# Substitutions in a nanobody against a Sorangium cellulosum HTH protein

The target is a DNA binding HTH domain-containing protein from Sorangium cellulosum.

Target sequence: MGGMGETSPGRAPPPPPPSSDRRVETSLDAHKASERERILVALSSCNWNRVKAAQVVGLPRRTFYRRLKEYGIQ

Starting nanobody, numbered sequentially rather than by an antibody scheme: QVQLQESGGGSVQAGGSLKLSCAASGRNFVILNMGWFRQAPGQDREFVATISLGGGTDYADSVKGRFTISRDNAKNTGYLQMNSLKPEDTAVYYCAAIALLLGEGHYAELYWGQGTQVTVSS

Folding the sequences together gives this model.
Amino acid sequence: MGGMGETSPGRAPPPPPPSSDRRVETSLDAHKASERERILVALSSCNWNRVKAAQVVGLPRRTFYRRLKEYGIQ
Amino acid sequence: QVQLQESGGGSVQAGGSLKLSCAASGRNFVILNMGWFRQAPGQDREFVATISLGGGTDYADSVKGRFTISRDNAKNTGYLQMNSLKPEDTAVYYCAAIALLLGEGHYAELYWGQGTQVTVSS
């Protein structure tokens, strides 16, 4: 049940925190929750340098930016 | 969980200054990274500045030399000093923080403030 509601870039911050424990979600939702956390850790360690963070998580830059939008991170 | 409360927004004439604050509150957390983003009407949200736990900073090119980000770790509060403001700086400014939550099993989470309006008139 990952948050897949973002429809365009530049929107206001995402809605409220997860309504349920992400660890009880489906296998796809568990993967997305784990990926989202890895992205946040990478952004923190790279001081929000998105190009470097993409390299740290091992995603192509275009895919990384799409994930930022999908996960409400921008 | 963590809550972020922004303050310090307002209206100022071009060339003026404002200082924004972002206070983080909650239990059992460490702010790993704190930053400011802004969004003008009809535009995408734009990165402004960021500061790491260790004090490293980075800035958008459009604000370098005019804006200074800082943090007071004892107060869990970040600041954005904005000098030499221009009408182009008019936007809603959002504080964001990546926090490590220290409950059972540590994990990182992103928190956003509600935003504070900054208006710079010529």
């Amino acid at each position: 049940m990952g948050g897949m509601g973002e429809t365009s870039p530049g929107r206001a911050p995402p809605p409220p925190p997860p309504s349920s424990d992400r660890r009880v979600e489906t296998s796809l939702d568990a993967h997305k929750a784990s990926e989202r956390e890895r992205i946040l850790v990478a952004l923190s360690s790279c001081n929000w340098n998105r190009v470097k963070a993409a390299q740290v998580v091992g995603l192509p830059r275009r895919t990384f930016y799409r994930r930022l939008k999908e996960y409400g991170i921008q | 969980q963590v809550q972020l409360q922004e303050s310090g927004g307002g209206s100022v004439q071009a060339g003026g200054s404002l200082k924004l604050s972002c206070a983080a509150s909650g239990r059992n957390f460490v702010i790993l990274n704190m930053g400011w983003f802004r969004q003008a009407p009809g535009q995408d949200r734009e990165f402004v500045a960021t500061i790491s736990l260790g004090g490293g900073t980075d800035y958008a090119d459009s604000v370098k030399g005019r804006f200074t980000i800082s943090r007071d770790n004892a107060k869990n509060t970040g600041y954005l000093q904005m000098n030499s403001l221009k009408p182009e700086d008019t936007a809603v400014y959002y504080c964001a923080a990546i926090a490590l939550l220290l409950g059972e099993g540590h994990y990182a989470e992103l928190y956003w403030g509600q935003g504070t309006q900054v208006t710079v008139s010529s």

All structures and outcomes here are computed predictions, not measurements.

## Design 1: I98->G + E109->D

The thing to know about I98->G + E109->D is that it greatly weakens the predicted interaction. In the starting binder's CDR3, I98 rests against target L40, L43, S44 and W48, while E109 forms a salt bridge with target R36. Glycine removes the hydrophobic side chain, and aspartate shortens the acid's reach. Either could explain why the variant cannot be placed reliably. The starting design remains the current lead.

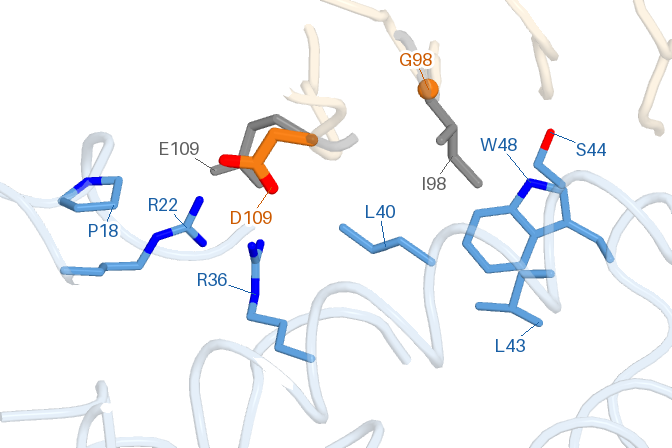
I98->G + E109->D on the earlier pose near target R36, L40 and W48, with old side chains gray, new ones orange and target residues blue. Dashes in these pictures mark polar contacts in a single prediction; some don't hold up in repeat predictions, and the text doesn't count them.

## Design 2: N33->S + L110->A

Per the model, binding after N33->S + L110->A falls far below that of the current lead. N33 in CDR1 touches target S44 and hydrogen-bonds to target N47, while L110 in CDR3 nestles against target L40, W48 and I73. No dependable pose emerges, perhaps because the smaller side chains fall short of these partners.

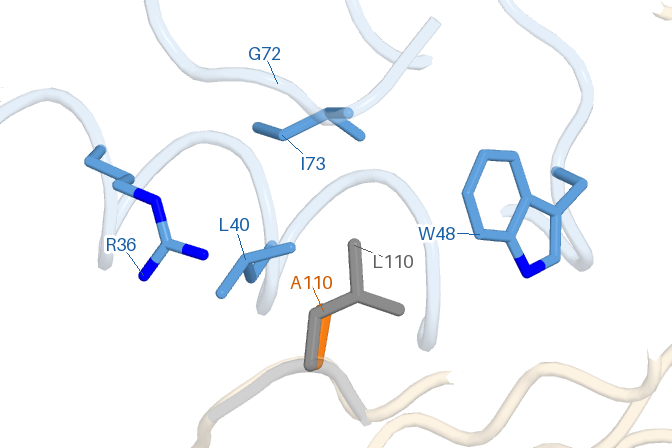
L110->A on the earlier pose, near target L40, W48 and I73.

## Design 3: G56->F + I98->N

Introducing G56->F + I98->N sharply lowers predicted affinity. The backbone of G56 in CDR2 hydrogen-bonds to target N47, an arrangement a bulky ring might disturb. Asparagine at binder position 98 would bring a polar amide to the largely hydrophobic patch around target L40, L43 and W48. The new pose is uncertain, and either substitution could be responsible.

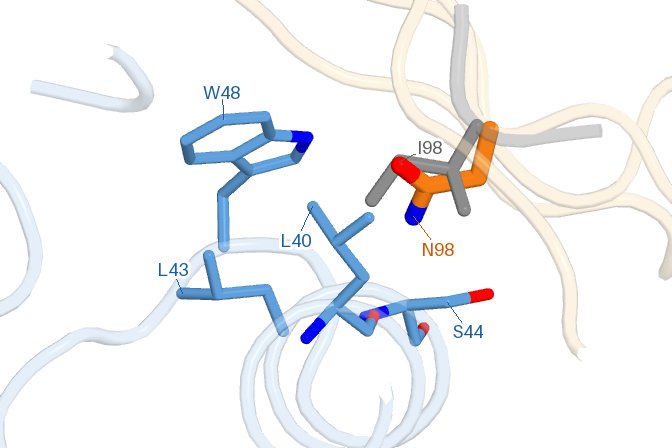
I98->N on the earlier pose, near target L40, L43, S44 and W48.

## Design 4: D58->L + L110->T

For the modelled complex, D58->L + L110->T is a strongly affinity-reducing change. D58 in CDR2 only grazes target N47, whereas binder L110 covers hydrophobic target surface. That makes the smaller, more polar threonine the likelier culprit, although this pair cannot establish it and yields no trustworthy pose.

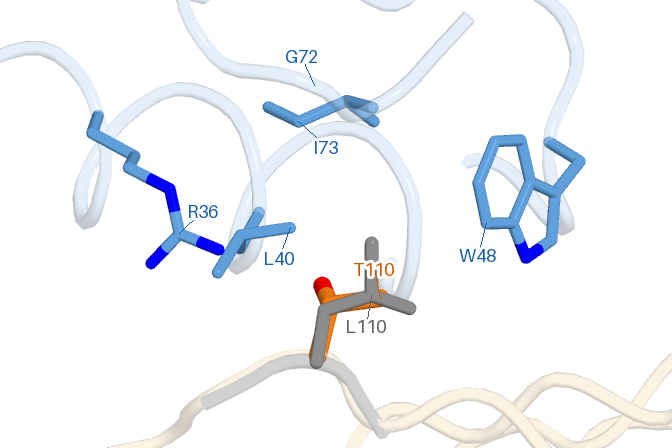
L110->T on the earlier pose, near target L40, W48 and I73.

## Design 5: T57->N + A108->P

The T57->N + A108->P variant loses predicted affinity. Position 57 in CDR2 just brushes target N47 before and after. In CDR3, A108 makes a backbone hydrogen bond to target E37; proline lies against target E37 and L40 but loses that bond. Proline has no backbone NH to donate, and its added packing apparently fails to compensate.

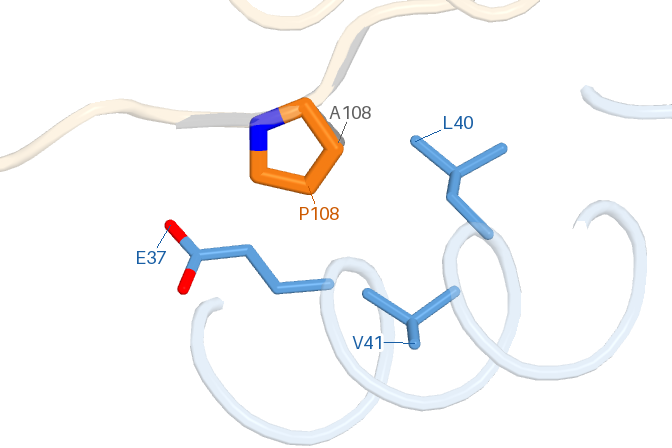
A108->P near target E37, L40 and V41, with the old binder laid onto the new pose.

## Design 6: L32->F + N33->F

The main point about L32->F + N33->F is that it severely weakens the computed interaction. Both original CDR1 residues touch target S44, and binder N33 also hydrogen-bonds to target N47. Phenylalanine's side chain cannot make that bond, and the rings may crowd this polar spot. The binder finds no convincing placement.

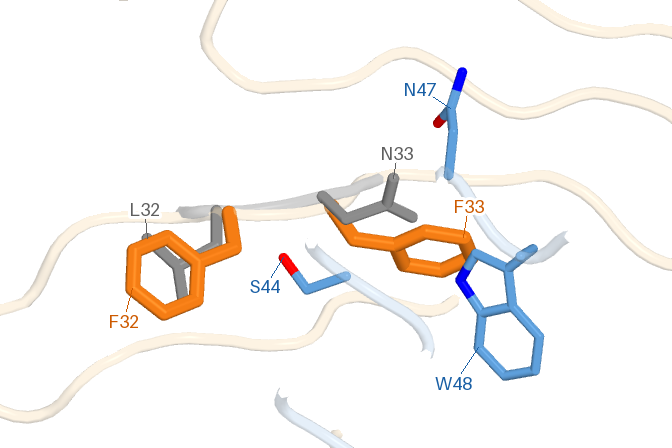
L32->F + N33->F on the earlier pose, near target S44, N47 and W48.

## Design 7: Y107->K

Per the model, binding after Y107->K stays about level with the current lead. Y107 in CDR3 skims target R22 and E37, and lysine keeps only a faint contact with the latter. No salt bridge appears despite the opposite charges, suggesting that this side chain is peripheral. The substitution is not kept.

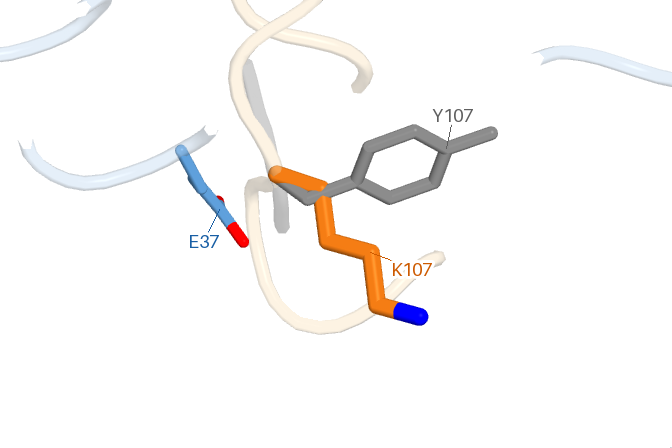
Y107->K near target E37, with the old binder laid onto the new pose.

## Design 8: N33->F + T57->N

Introducing N33->F + T57->N greatly lowers expected affinity and leaves the pose unresolved. Binder T57 hardly reaches target N47, while binder N33 hydrogen-bonds to it. T57->N also appears in the milder loss of design 5, so suspicion falls mainly on replacing the amide at position 33.

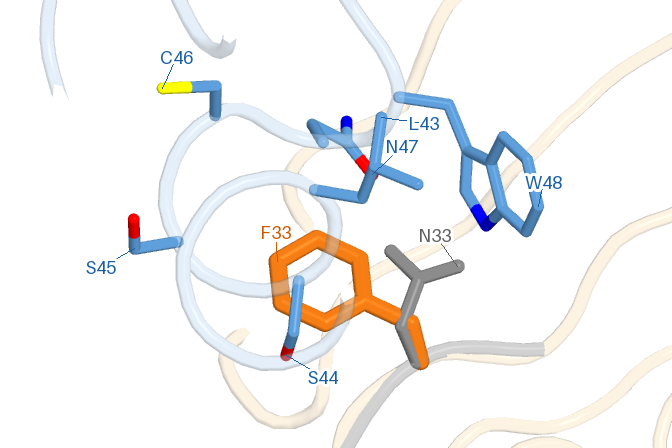
N33->F on the earlier pose, near target S44, N47 and W48.

## Design 9: L32->I

In the computed complex, L32->I is an affinity-reducing change. Isoleucine keeps this CDR1 position against target S44 and even adds a backbone hydrogen bond to it, while the pose shifts. The contacts do not explain the loss, and they show that an extra hydrogen bond guarantees nothing.

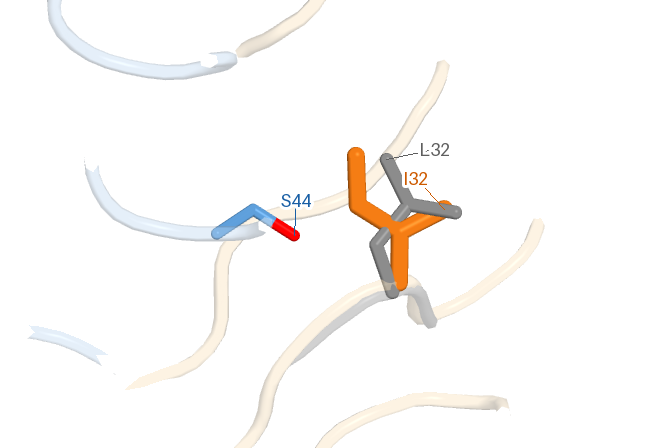
L32->I beside target S44.

## Design 10: L110->F

The L110->F variant is predicted to lose affinity. Leucine fits against target L40, W48 and I73, but phenylalanine gives no reliable pose. Since both are hydrophobic, size and shape probably matter at this CDR3 position too.

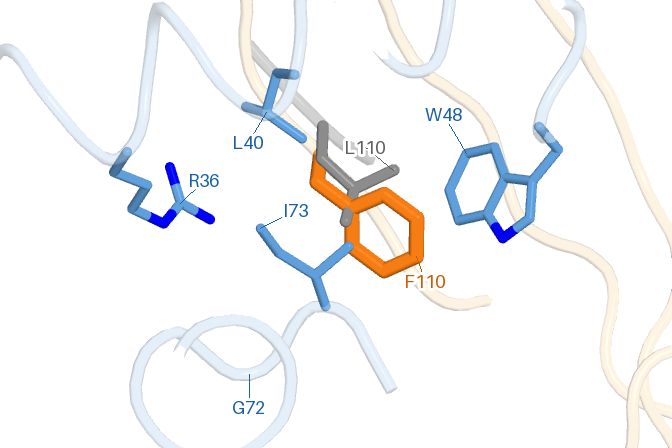
L110->F near target L40, W48 and I73.

## Design 11: A108->M + L110->A

What matters about A108->M + L110->A is that it greatly weakens modelled binding. Methionine adds a long side chain where the binder's backbone bonds to target E37, and alanine strips away most of the side chain that meets target L40, W48 and I73. The pose is uncertain. Design 2 shares both L110->A and the large loss, but neither design isolates that substitution.

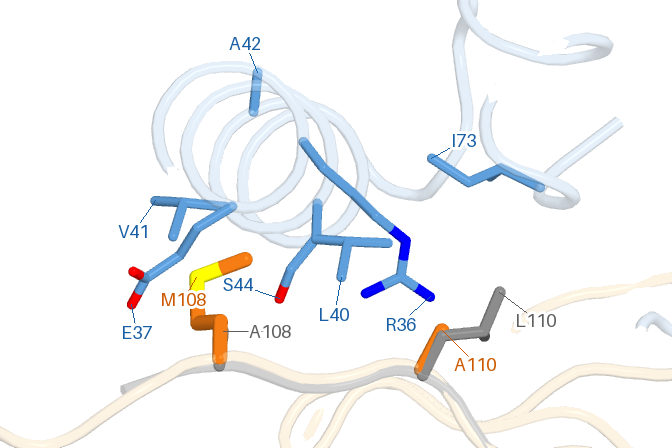
A108->M + L110->A on the earlier pose, near target E37, L40, V41 and I73.

## Design 12: L32->I + N33->A

Per the model, binding after L32->I + N33->A drops steeply relative to the current lead. The original CDR1 pair meets target S44, but the variant has no credible placement. Because L32->I alone costs less, N33->A appears to add damage, plausibly by removing the hydrogen bond to target N47.

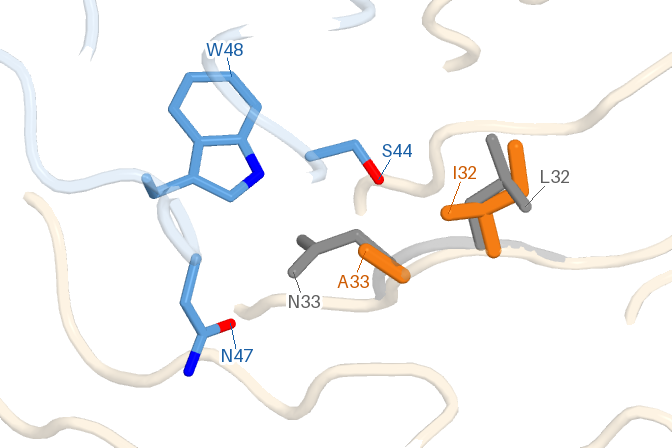
L32->I + N33->A on the earlier pose, near target S44, N47 and W48.

## Design 13: L110->T

Introducing L110->T alone sharply lowers predicted affinity, with no dependable pose. Threonine is probably too short and polar to replace leucine against target L40, W48 and I73. This substitution is enough to account for a large loss like that in design 4, leaving the effect of D58->L unknown.

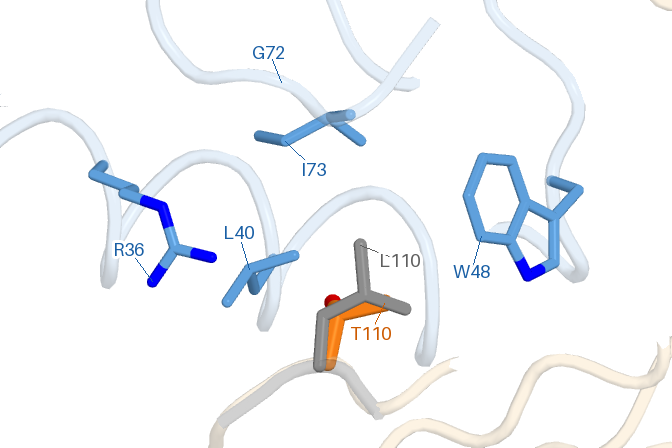
L110->T on the earlier pose, near target L40, W48 and I73.

## Design 14: D58->N + A108->V

For the modelled complex, D58->N + A108->V is an affinity-enhancing change. Where D58 in CDR2 only grazes target N47, asparagine settles against it and hydrogen-bonds to its backbone. An amide can donate a hydrogen bond, which a charged carboxylate cannot. In CDR3, valine keeps the backbone bond to target E37 that proline loses, and adds packing against target E37, L40 and V41.

The pose shifts as well. Binder framework residue F47 now meets target W48, and binder T50 trades packing against target N47 for a hydrogen bond to its backbone. Either substitution or both may drive the gain, and both are carried forward in the new current lead.

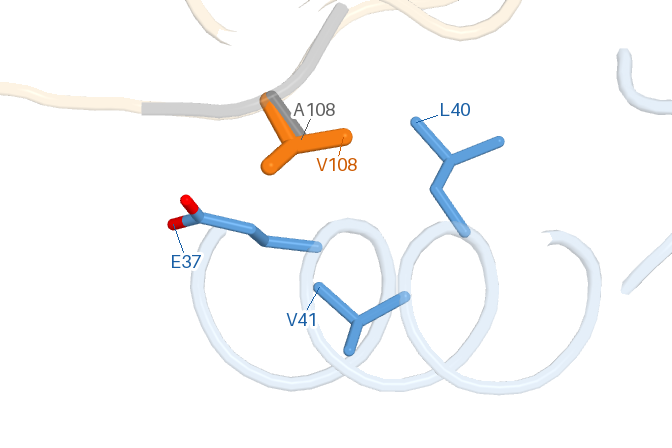
A108->V near target E37, L40 and V41, with the old binder laid onto the new pose.

## Design 15: I98->K

The I98->K variant of the current lead loses much of its predicted affinity and cannot be placed with confidence. Lysine would put a charge where isoleucine covers the patch around target L43 and W48. This single substitution supports what the glycine and asparagine designs suggest: position 98 seems to need a hydrophobic side chain.

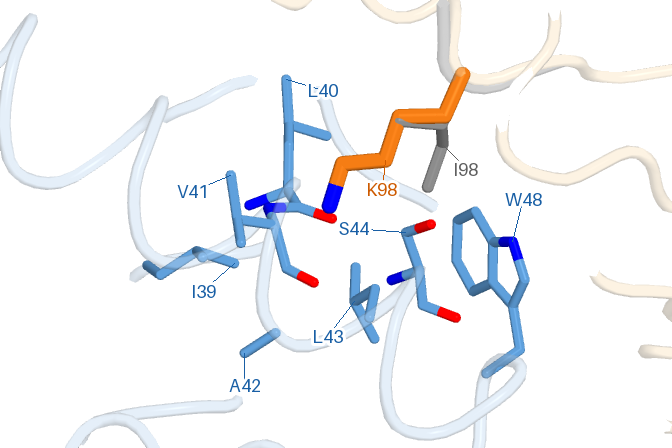
I98->K on the earlier pose, near target L40, L43, S44 and W48.

## Design 16: V108->M + E109->Y

The thing to know about V108->M + E109->Y is that it weakens the predicted interaction. Of valine's contacts, methionine retains only target V41, losing the backbone bond to target E37. Tyrosine gives up the salt bridge to target R36 and merely brushes target L40. In the shifted pose, binder N33 gains a hydrogen bond to the backbone of target S44, apparently too little to offset the CDR3 losses. Neither substitution is kept.

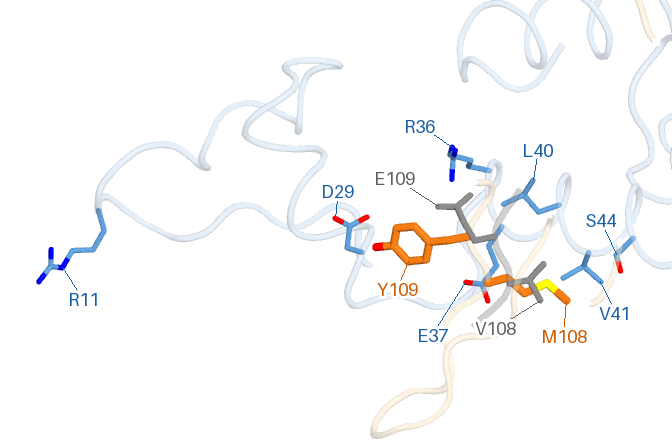
V108->M + E109->Y near target R36, E37, L40 and V41.

## Design 17: S52->D

Per the model, binding after S52->D rises above that of the current lead. Serine at this CDR2 position scarcely reaches target N47, whereas aspartate sits against it as the pose shifts. A somewhat larger polar group may fit better beside the target's amide, although it makes no predicted hydrogen bond or salt bridge to the target. The substitution is kept.

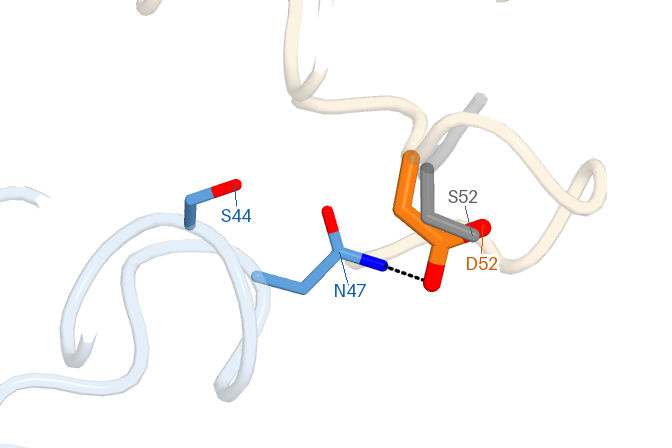
S52->D near target S44 and N47.

## What this target wants from a binder

The best design overall is design 17, carrying S52->D + D58->N + A108->V. Its predicted binding is far better than the starting design's, with moderate confidence in the modelled interface.

Final sequence: QVQLQESGGGSVQAGGSLKLSCAASGRNFVILNMGWFRQAPGQDREFVATIDLGGGTNYADSVKGRFTISRDNAKNTGYLQMNSLKPEDTAVYYCAAIALLLGEGHYVELYWGQGTQVTVSS

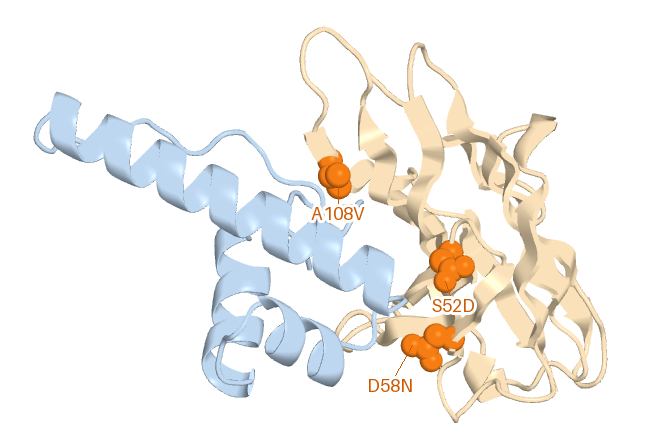
The final complex, with the target pale blue, the binder pale orange and the side chains from S52->D + D58->N + A108->V as orange spheres.

The predictions favor medium-sized aliphatic side chains in CDR3. In the final model, binder I98 covers target L43, S44 and W48, and binder L110 meets target L40 and I73. Binder V108 rests against target E37 and V41 while keeping its backbone hydrogen bond, and binder E109 pairs with target R36. The framework contributes F37 and F47, both against target W48.

Around the target's loop residue N47, the predictions favor compact polar partners. Binder N33, T50, N58 and the backbone of G56 supply hydrogen bonds, and binder D52 adds close contact.

They disfavor a charge at binder position 98, threonine or phenylalanine at 110, and isoleucine at 32. Paired substitutions also argue, less directly, against shrinking 98 or 110, replacing N33, or giving up the backbone bond at 108 or the salt bridge at 109.